# Designing a minibinder for region 4 of Sigma-70

How can a small protein cover nonpolar side chains while also accommodating the charged groups beside them? That is the problem posed by this largely helical site on region 4 of Sigma-70 from *Sporolituus thermophilus*, where leucines and aromatic rings lie among arginines and glutamates.

Target sequence: MLTLKGYGKVRIDEIFQEKISESERMQAQKSLCRALDEYLSYIEAQIVKMRYGLAGARPATVAEVAEKLGLEPREVKMAELVALQKMGSSQFAEKVREAWKNDEENA

Starting binder, 79 residues: SDQLLFALVDAFIEKGNIEGVSLLARIVAGMFGSEDEFKEFAEFLNEYREDLNDEEKELVDFLIKELIKRFQERQKKSQ

Structure prediction before any mutation:
């Protein structure tokens, strides 16, 4: 079960009063990418990372991803659809939360 | 872990990455266990939003809209 109860007023004050650093933003993106690698196939994870700009580059079009990976655009679209369906599950949300907990412990 | 969630939100908003915002909405909606948790997060986003420029505010509004949509879709499947 996901809970955001620690989210409250203290968290809001921290965000308003403390500027989130570039290092923190990069770490959050890395943690998300690790969850993708663990939950999706290699190709699915690569497609999502490029299509949604998760690795520092801006989002790529279907055509750009297809060219880079040597796939047909239809194959990219289908793999993306499957990946997004997998990512809408509570199991994936748990993986993301676990990745974030581990990164906090190792930092 | 909540700090990294906020950092991810900020990363996509700061970059103007609407595609990333849409993806984030899908992920975060799966994290809510109840409507109350969703409302708390939406209230946070509204407060975060207040000091942003107009373009960033539009992205936050889009995020909230997508969260509502995804949370409602999840609730239907669980029924």
């Amino acid at each position: 079960m996901l809970t955001l109860k620690g989210y409250g007023k203290v968290r809001i004050d921290e965000i308003f009063q403390e500027k989130i650093s570039e290092s923190e933003r990069m770490q959050a993106q890395k943690s998300l990418c690790r969850a993708l690698d663990e939950y999706l196939s290699y190709i699915e994870a690569q497609i999502v990372k490029m299509r949604y700009g998760l690795a520092g580059a801006r989002p790529a079009t279907v055509a750009e991803v297809a060219e880079k990976l040597g796939l047909e655009p239809r194959e990219v679209k289908m793999a993306e659809l499957v990946a997004l369906q997998k990512m809408g599950s509570s199991q994936f949300a748990e993986k993301v939360r676990e990745a974030w907990k581990n990164d906090e412990e190792n930092a | 872990s909540d700090q990294l969630l906020f950092a991810l939100v900020d990363a996509f908003i700061e970059k103007g990455n609407i595609e990333g915002v849409s993806l984030l909405a899908r992920i975060v909606a799966g994290m809510f266990g109840s409507e109350d948790e969703f409302k708390e997060f939406a209230e946070f986003l509204n407060e975060y939003r207040e000091d942003l420029n107009d373009e960033e505010k539009e992205l936050v509004d889009f995020l909230i809209k997508e969260l509502i949509k995804r949370f409602q879709e999840r609730q239907k499947k669980s029924q």

Each binder mutant is compared with the baseline, the best design so far. All structures and effects described here are computational predictions, untested by experiment.

## Helix 2 and its neighbors

Q: In the binder's helix 2, Glu19 rests on target Tyr52 and Pro59, and Arg26 on target Leu84, Met87 and Gly88. What follows from Glu19 to Asp with Arg26 to Lys?

A: Computed binding goes down. Asp19 only grazes target Tyr52, and Lys26 keeps only target Leu84. Both charges are preserved, so reach and shape probably matter.

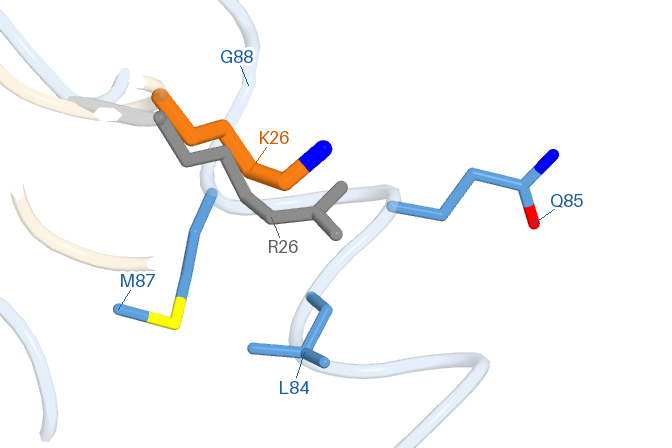
Binder Arg26 to Lys beside target Leu84, Met87 and Gly88, with the old side chain gray, the new one orange and target residues blue. Here and below, any dashes link polar atoms that lie close in one sampled model; only those that persist from model to model count as bonds in the text.

Q: Binder Ala7 touches target Glu24, and the loop residue Phe32 touches target Leu4. How does Ala7 to Met fare with Phe32 to Leu and, beside target Tyr52 and Pro59, Glu19 to Val?

A: This mutant is expected to be a weaker binder. Met7 adds target Ile20 and Trp100, Val19 keeps both partners, and Leu32 has no lasting contact. Crowding at position 7 or the lost charge at 19 may outweigh the added packing.

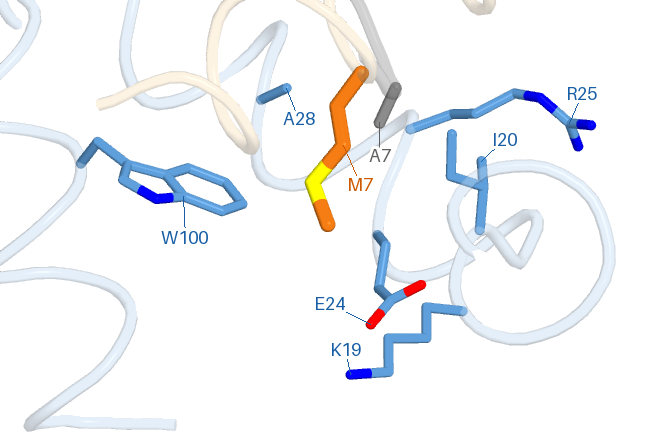
Binder Ala7 to Met near target Ile20, Glu24 and Trp100.

## Helix 1 and the surrounding surface

Q: Binder Leu5 meets target Trp100, Asn17 hydrogen-bonds to the target's Tyr52 backbone, and Phe44 covers target Tyr7, Ile12 and Ile15. What about Leu5 to Trp, Asn17 to Leu and Phe44 to Trp?

A: The combination is predicted to be strongly deleterious, and the binder cannot be placed reliably. Two bulky rings may be hard to accommodate.

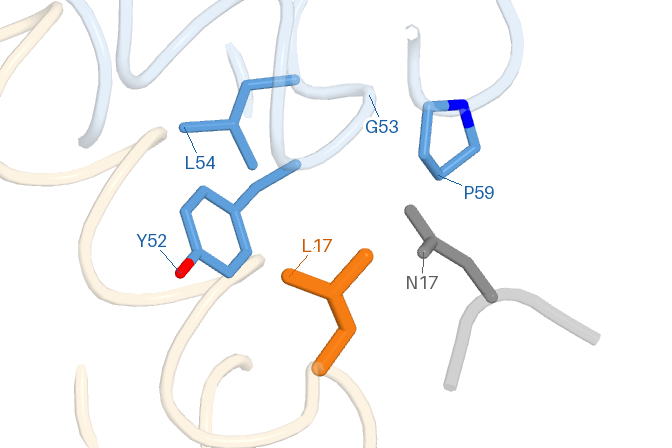
Binder Asn17 to Leu, overlaid on the baseline pose, near target Tyr52 and Pro59.

Q: On helix 1, Gln3 hydrogen-bonds to target Glu24, and Phe12 lies against target Leu54. What do Gln3 to Lys and Phe12 to Ile do?

A: Computed binding drops sharply, leaving the arrangement uncertain. Lysine should suit a nearby glutamate, so suspicion falls on the missing ring.

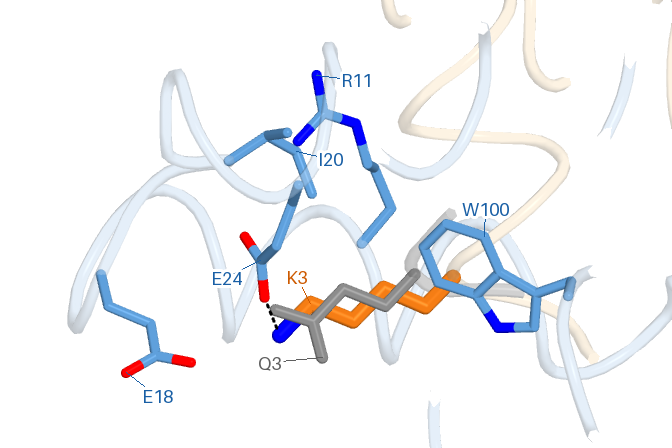
Binder Gln3 to Lys near target Glu18, Ile20 and Glu24.

Q: Binder Phe6 contacts target Ile15, while Ser1 skims the target around Trp100 and Glu37 skims its N-terminus. What comes of Ser1 to Phe, Phe6 to Met and Glu37 to Trp?

A: They are expected to reduce affinity greatly. No trustworthy complex emerges, but aromatics at the fringe may be poor compensation for losing one already packed.

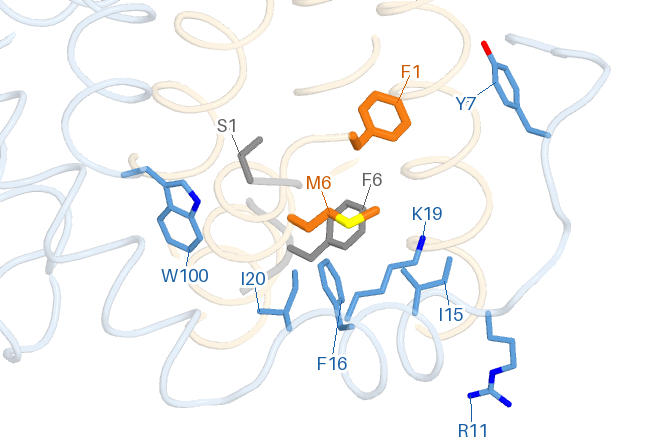
Binder Phe6 to Met and Ser1 to Phe, with target Ile15, Ile20 and Trp100.

## Around target Tyr52 and Leu54

Q: Binder Leu23, on helix 2, nestles against target Tyr52, Leu54 and Met87. What happens with Leu23 to Tyr and, at the fringe, Glu37 to Gln?

A: A much weaker binder is expected, with no dependable placement. Tyrosine is plausibly too large or too polar for this patch.

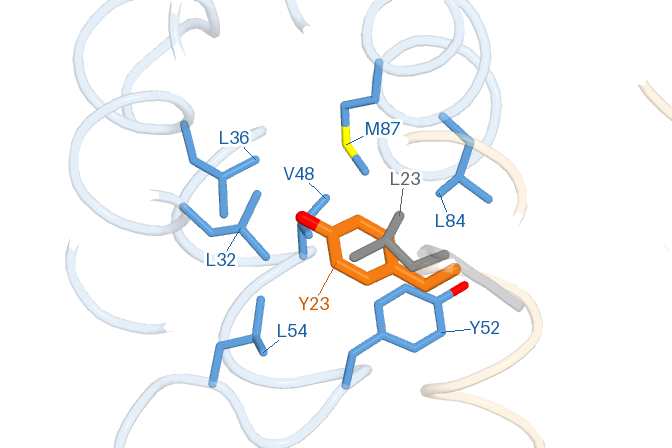
Binder Leu23 to Tyr among target Val48, Tyr52, Leu54 and Met87.

Q: Binder Phe6 and Phe12 touch target Ile15 and Leu54, respectively. How does Phe6 to Met fare alongside Phe12 to Tyr?

A: The pair is predicted to be highly deleterious, and its contacts cannot be assigned. Removing one ring or burying a hydroxyl on the other could be responsible.

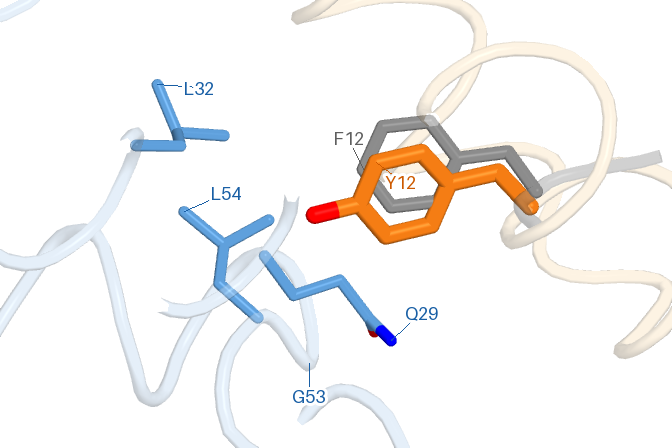
Binder Phe12 to Tyr near target Gln29, Leu32 and Leu54.

Q: Binder Glu19 lies on target Tyr52 and Pro59, while Phe44 and Glu47 of helix 3 together cover target Tyr7, Ile12, Ile15 and Phe16. What about Glu19 to Ile, Phe44 to Val and Glu47 to His?

A: Computed binding falls. Ile19 keeps both partners, but Val44 and His47 disengage, the binder shifts, and its Phe6 leaves target Ile15. Lost helix 3 packing may contribute, as may the lost charge at 19.

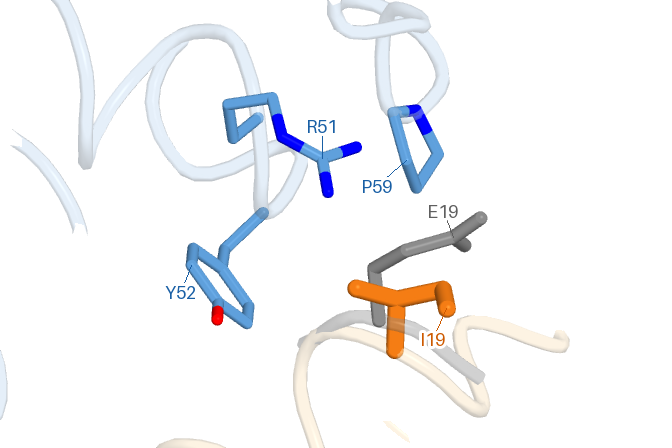
Binder Glu19 to Ile beside target Arg51, Tyr52 and Pro59.

## The target's C-terminal helices

Q: Binder Lys15 brushes target Gly56, and Arg26 lies along target Leu84, Met87 and Gly88. What is the effect of Lys15 to Met with Arg26 to His?

A: It is predicted to be beneficial, and both mutations enter the baseline. Met15 reaches target Leu54. His26 retains the packing and hydrogen-bonds to the target backbone at Leu84 and Gly88, although binder Asn17 loses its backbone bond. Either mutation could explain the gain.

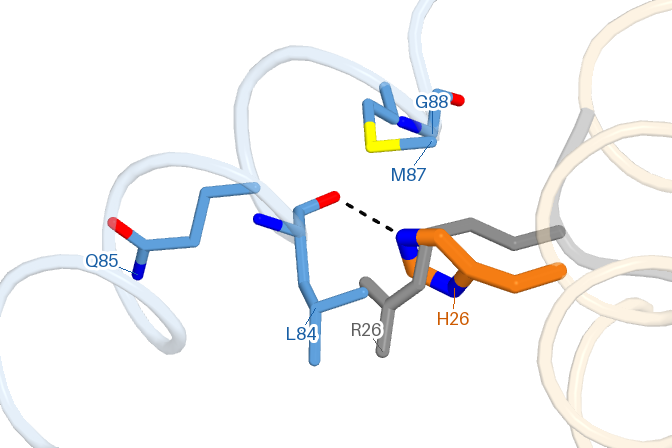
Binder Arg26 to His beside target Leu84, Met87 and Gly88.

Q: Binder Gln3 now touches target Trp100 as well as Glu24, and Met31 sits on target Ala93, Val96 and Arg97. What follows from Gln3 to Arg and Met31 to Phe?

A: Computed binding goes up, and both are kept. Arg3 forms a salt bridge with target Glu24 and hydrogen-bonds to the target backbone at Glu18 and Lys19. Phe31 covers the same residues as methionine. Arginine's multiple donors and the rigid ring may both help.

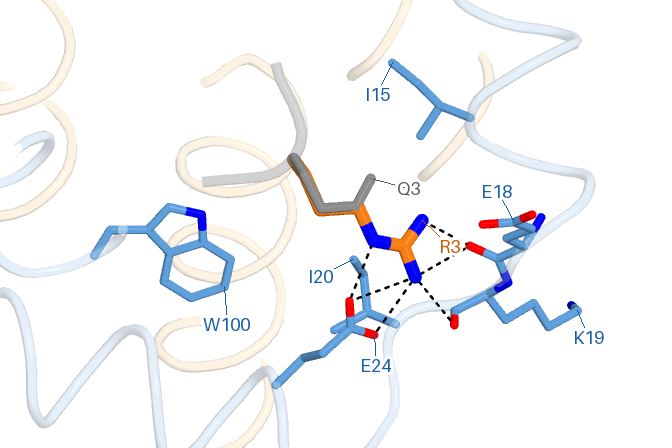
Binder Gln3 to Arg near target Glu18, Lys19 and Glu24.

Q: Binder Ala11 touches target Arg25, while His26 retains its packing and its bond to target Leu84. How do Ala11 to Val and His26 to Ile fare?

A: They are expected to enhance affinity and are carried forward. Val11 adds target Gln29, and Ile26 rests on target Leu84 and Met87 without the hydrogen bond. Nonpolar packing seems sufficient there.

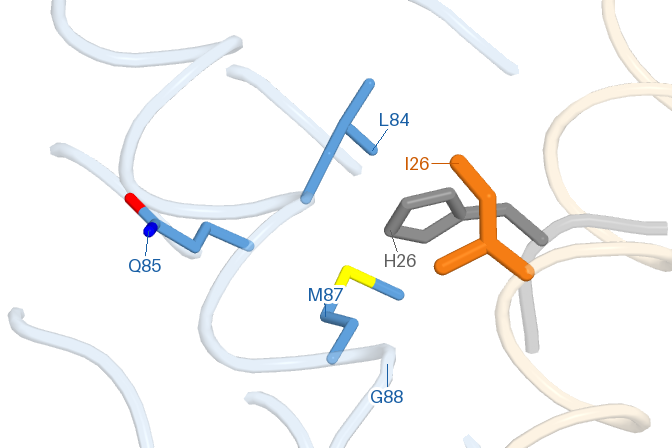
Binder His26 to Ile beside target Leu84 and Met87.

Q: Binder Leu23 contacts target Tyr52 and Met87, and Phe31 contacts target Ala93, Val96 and Arg97. What about Leu23 to Glu with Phe31 to Tyr?

A: Computed binding falls steeply, and no convincing binding mode remains. Burying a carboxylate is the likeliest cost, though the new hydroxyl may add to it.

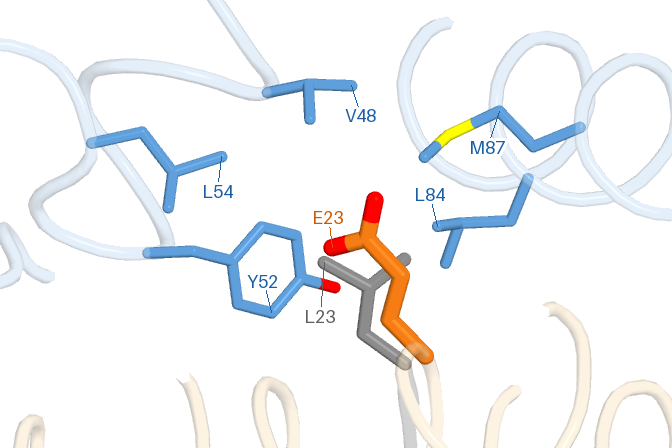
Binder Leu23 to Glu among target Val48, Tyr52 and Met87.

Q: Binder Met15 now only skims the target near Gln29 and Leu54, while Phe31 holds target Ala93, Val96 and Arg97. What do Met15 to Lys and Phe31 to Trp do?

A: The pair is predicted to be deleterious. Lys15 hydrogen-bonds to target Gln29, and Trp31 keeps the same partners, adding a backbone hydrogen bond with target Arg97. These contacts do not explain the decline.

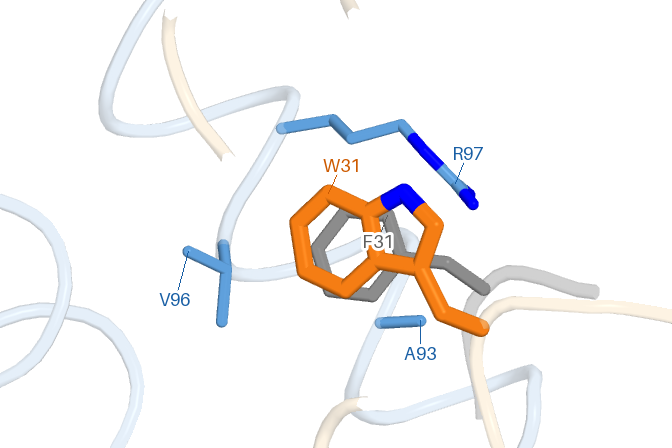
Binder Phe31 to Trp against target Ala93, Val96 and Arg97.

## Helices 1 and 3 near target Phe16 and Ile20

Q: Binder Phe6 meets target Ile20, Leu8 meets target Ala28 and Leu32, and Tyr48 meets target Phe16. What comes of Phe6 to Ala, Leu8 to Ala and Tyr48 to Val?

A: This mutant is expected to be a far weaker binder, and its position is unresolved. Shrinking all three probably removes too much nonpolar surface.

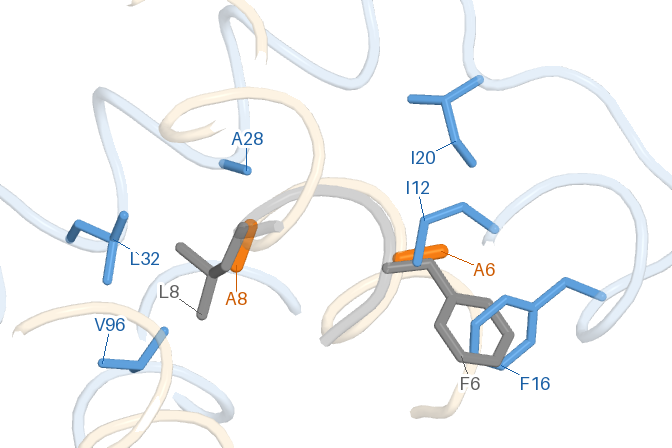
Binder Phe6 to Ala and Leu8 to Ala, with target Ile20, Ala28 and Leu32.

Q: Binder Ser1 has no stable partner, and Ala7 touches target Ile20 and Trp100. How does Ser1 to Val fare with Ala7 to Leu?

A: The pair is expected to reduce affinity, even though Leu7 adds target Glu24 and Ala28. As with methionine, a larger side chain may fit this space less comfortably.

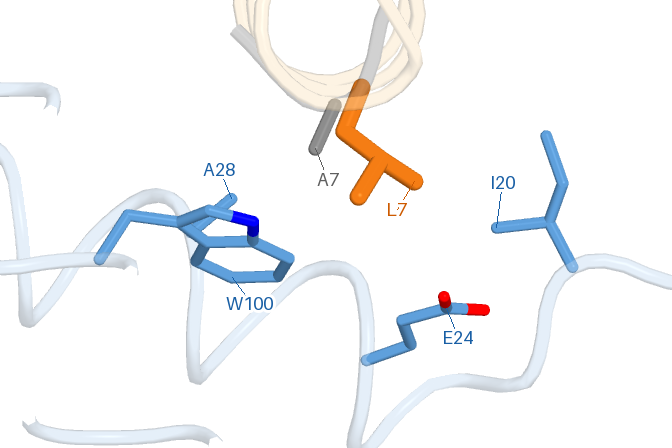
Binder Ala7 to Leu among target Ile20, Glu24, Ala28 and Trp100.

Q: Binder Arg3 and Asp10 form salt bridges with target Glu24 and Arg25, respectively, while Asp51 lacks a steady contact. What about Arg3 to Asn, Asp10 to Glu and Asp51 to Tyr?

A: The set is predicted to be neutral, so the baseline stays. Both bridges vanish, but Asn3 hydrogen-bonds to target Glu24, Glu10 lies against target Ile20 and Arg25, and Tyr51 finds target Phe16. Gains may offset losses.

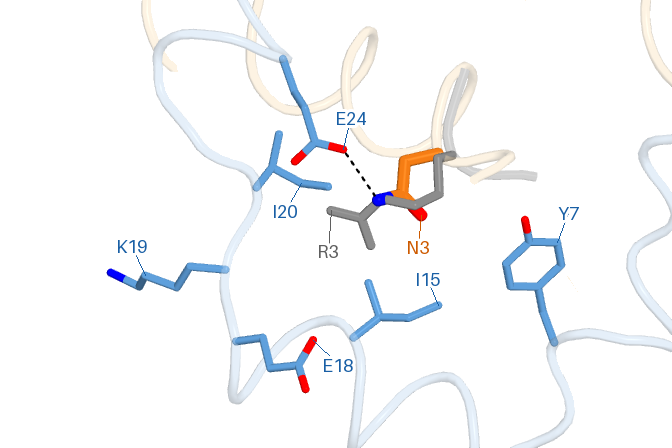
Binder Arg3 to Asn near target Glu18, Ile20 and Glu24.

Q: Binder Arg3 engages target Glu24 and nearby backbone, and Val11 touches target Arg25 and Gln29. What follows from Arg3 to Lys with Val11 to Ala?

A: Computed binding is essentially unchanged, and neither is kept. Lys3 forms salt bridges with target Glu18 and Glu24, while Ala11 gives up target Gln29. Lysine appears acceptable here, adding to the earlier suspicion of Phe12 to Ile.

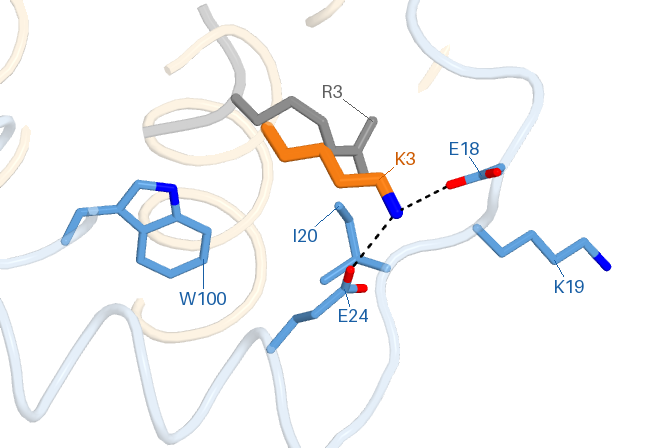
Binder Arg3 to Lys near target Glu18, Ile20 and Glu24.

Q: In the binder's loops, Asn17 grazes target Pro59 and Phe32 now has no steady partner, while on helix 3 Phe44 rests on target Phe16. What do Asn17 to Tyr, Phe32 to Leu and Phe44 to Arg do?

A: This mutant is expected to be a stronger binder and becomes the baseline. Tyr17 lies against target Arg58 and Pro59, Leu32 stays unengaged, and Arg44 only brushes target Glu18. Binder Glu19 regains target Pro59, and Leu23 adds target Val48. The tyrosine's broad ring is a plausible cause, though it is never tested alone.

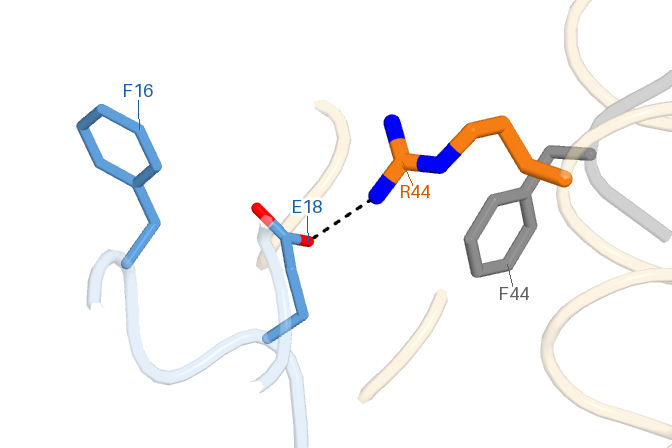
Binder Phe44 to Arg near target Phe16 and Glu18.

## The whole interface

That last mutant is the best overall, with computed binding far above the start. Its changed residues are Arg3, Val11, Met15, Tyr17, Ile26, Phe31, Leu32 and Arg44.

Final sequence: SDRLLFALVDVFIEMGYIEGVSLLAIIVAGFLGSEDEFKEFAERLNEYREDLNDEEKELVDFLIKELIKRFQERQKKSQ

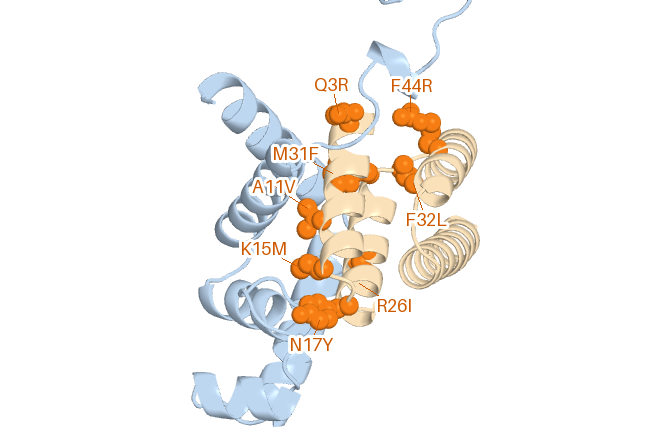
The final complex, with the target pale blue, the binder pale orange and side chains that differ from the start as orange spheres.

Because mutations always come in groups, preferences at single positions are inferences. The predictions favor a nonpolar center: binder Leu8, Phe12 and Ile27 around target Leu32, Leu23 against target Val48, Tyr52 and Met87, and Ile26 on target Leu84 and Met87. Around it they favor aromatic rings, with binder Phe6 on target Ile20, Tyr17 on target Arg58 and Pro59, and Phe31 on target Ala93, Val96 and Arg97.

At the polar edge, the predictions favor a hydrogen-bond donor or positive charge at binder position 3, facing target Glu24, and retain an acid at 10, facing target Arg25. In the binder, they argue against enlarging Ala7, replacing Phe6, Phe12 or Glu19, exchanging Phe31 for tyrosine or tryptophan, and putting a charged or bulky polar side chain at position 23.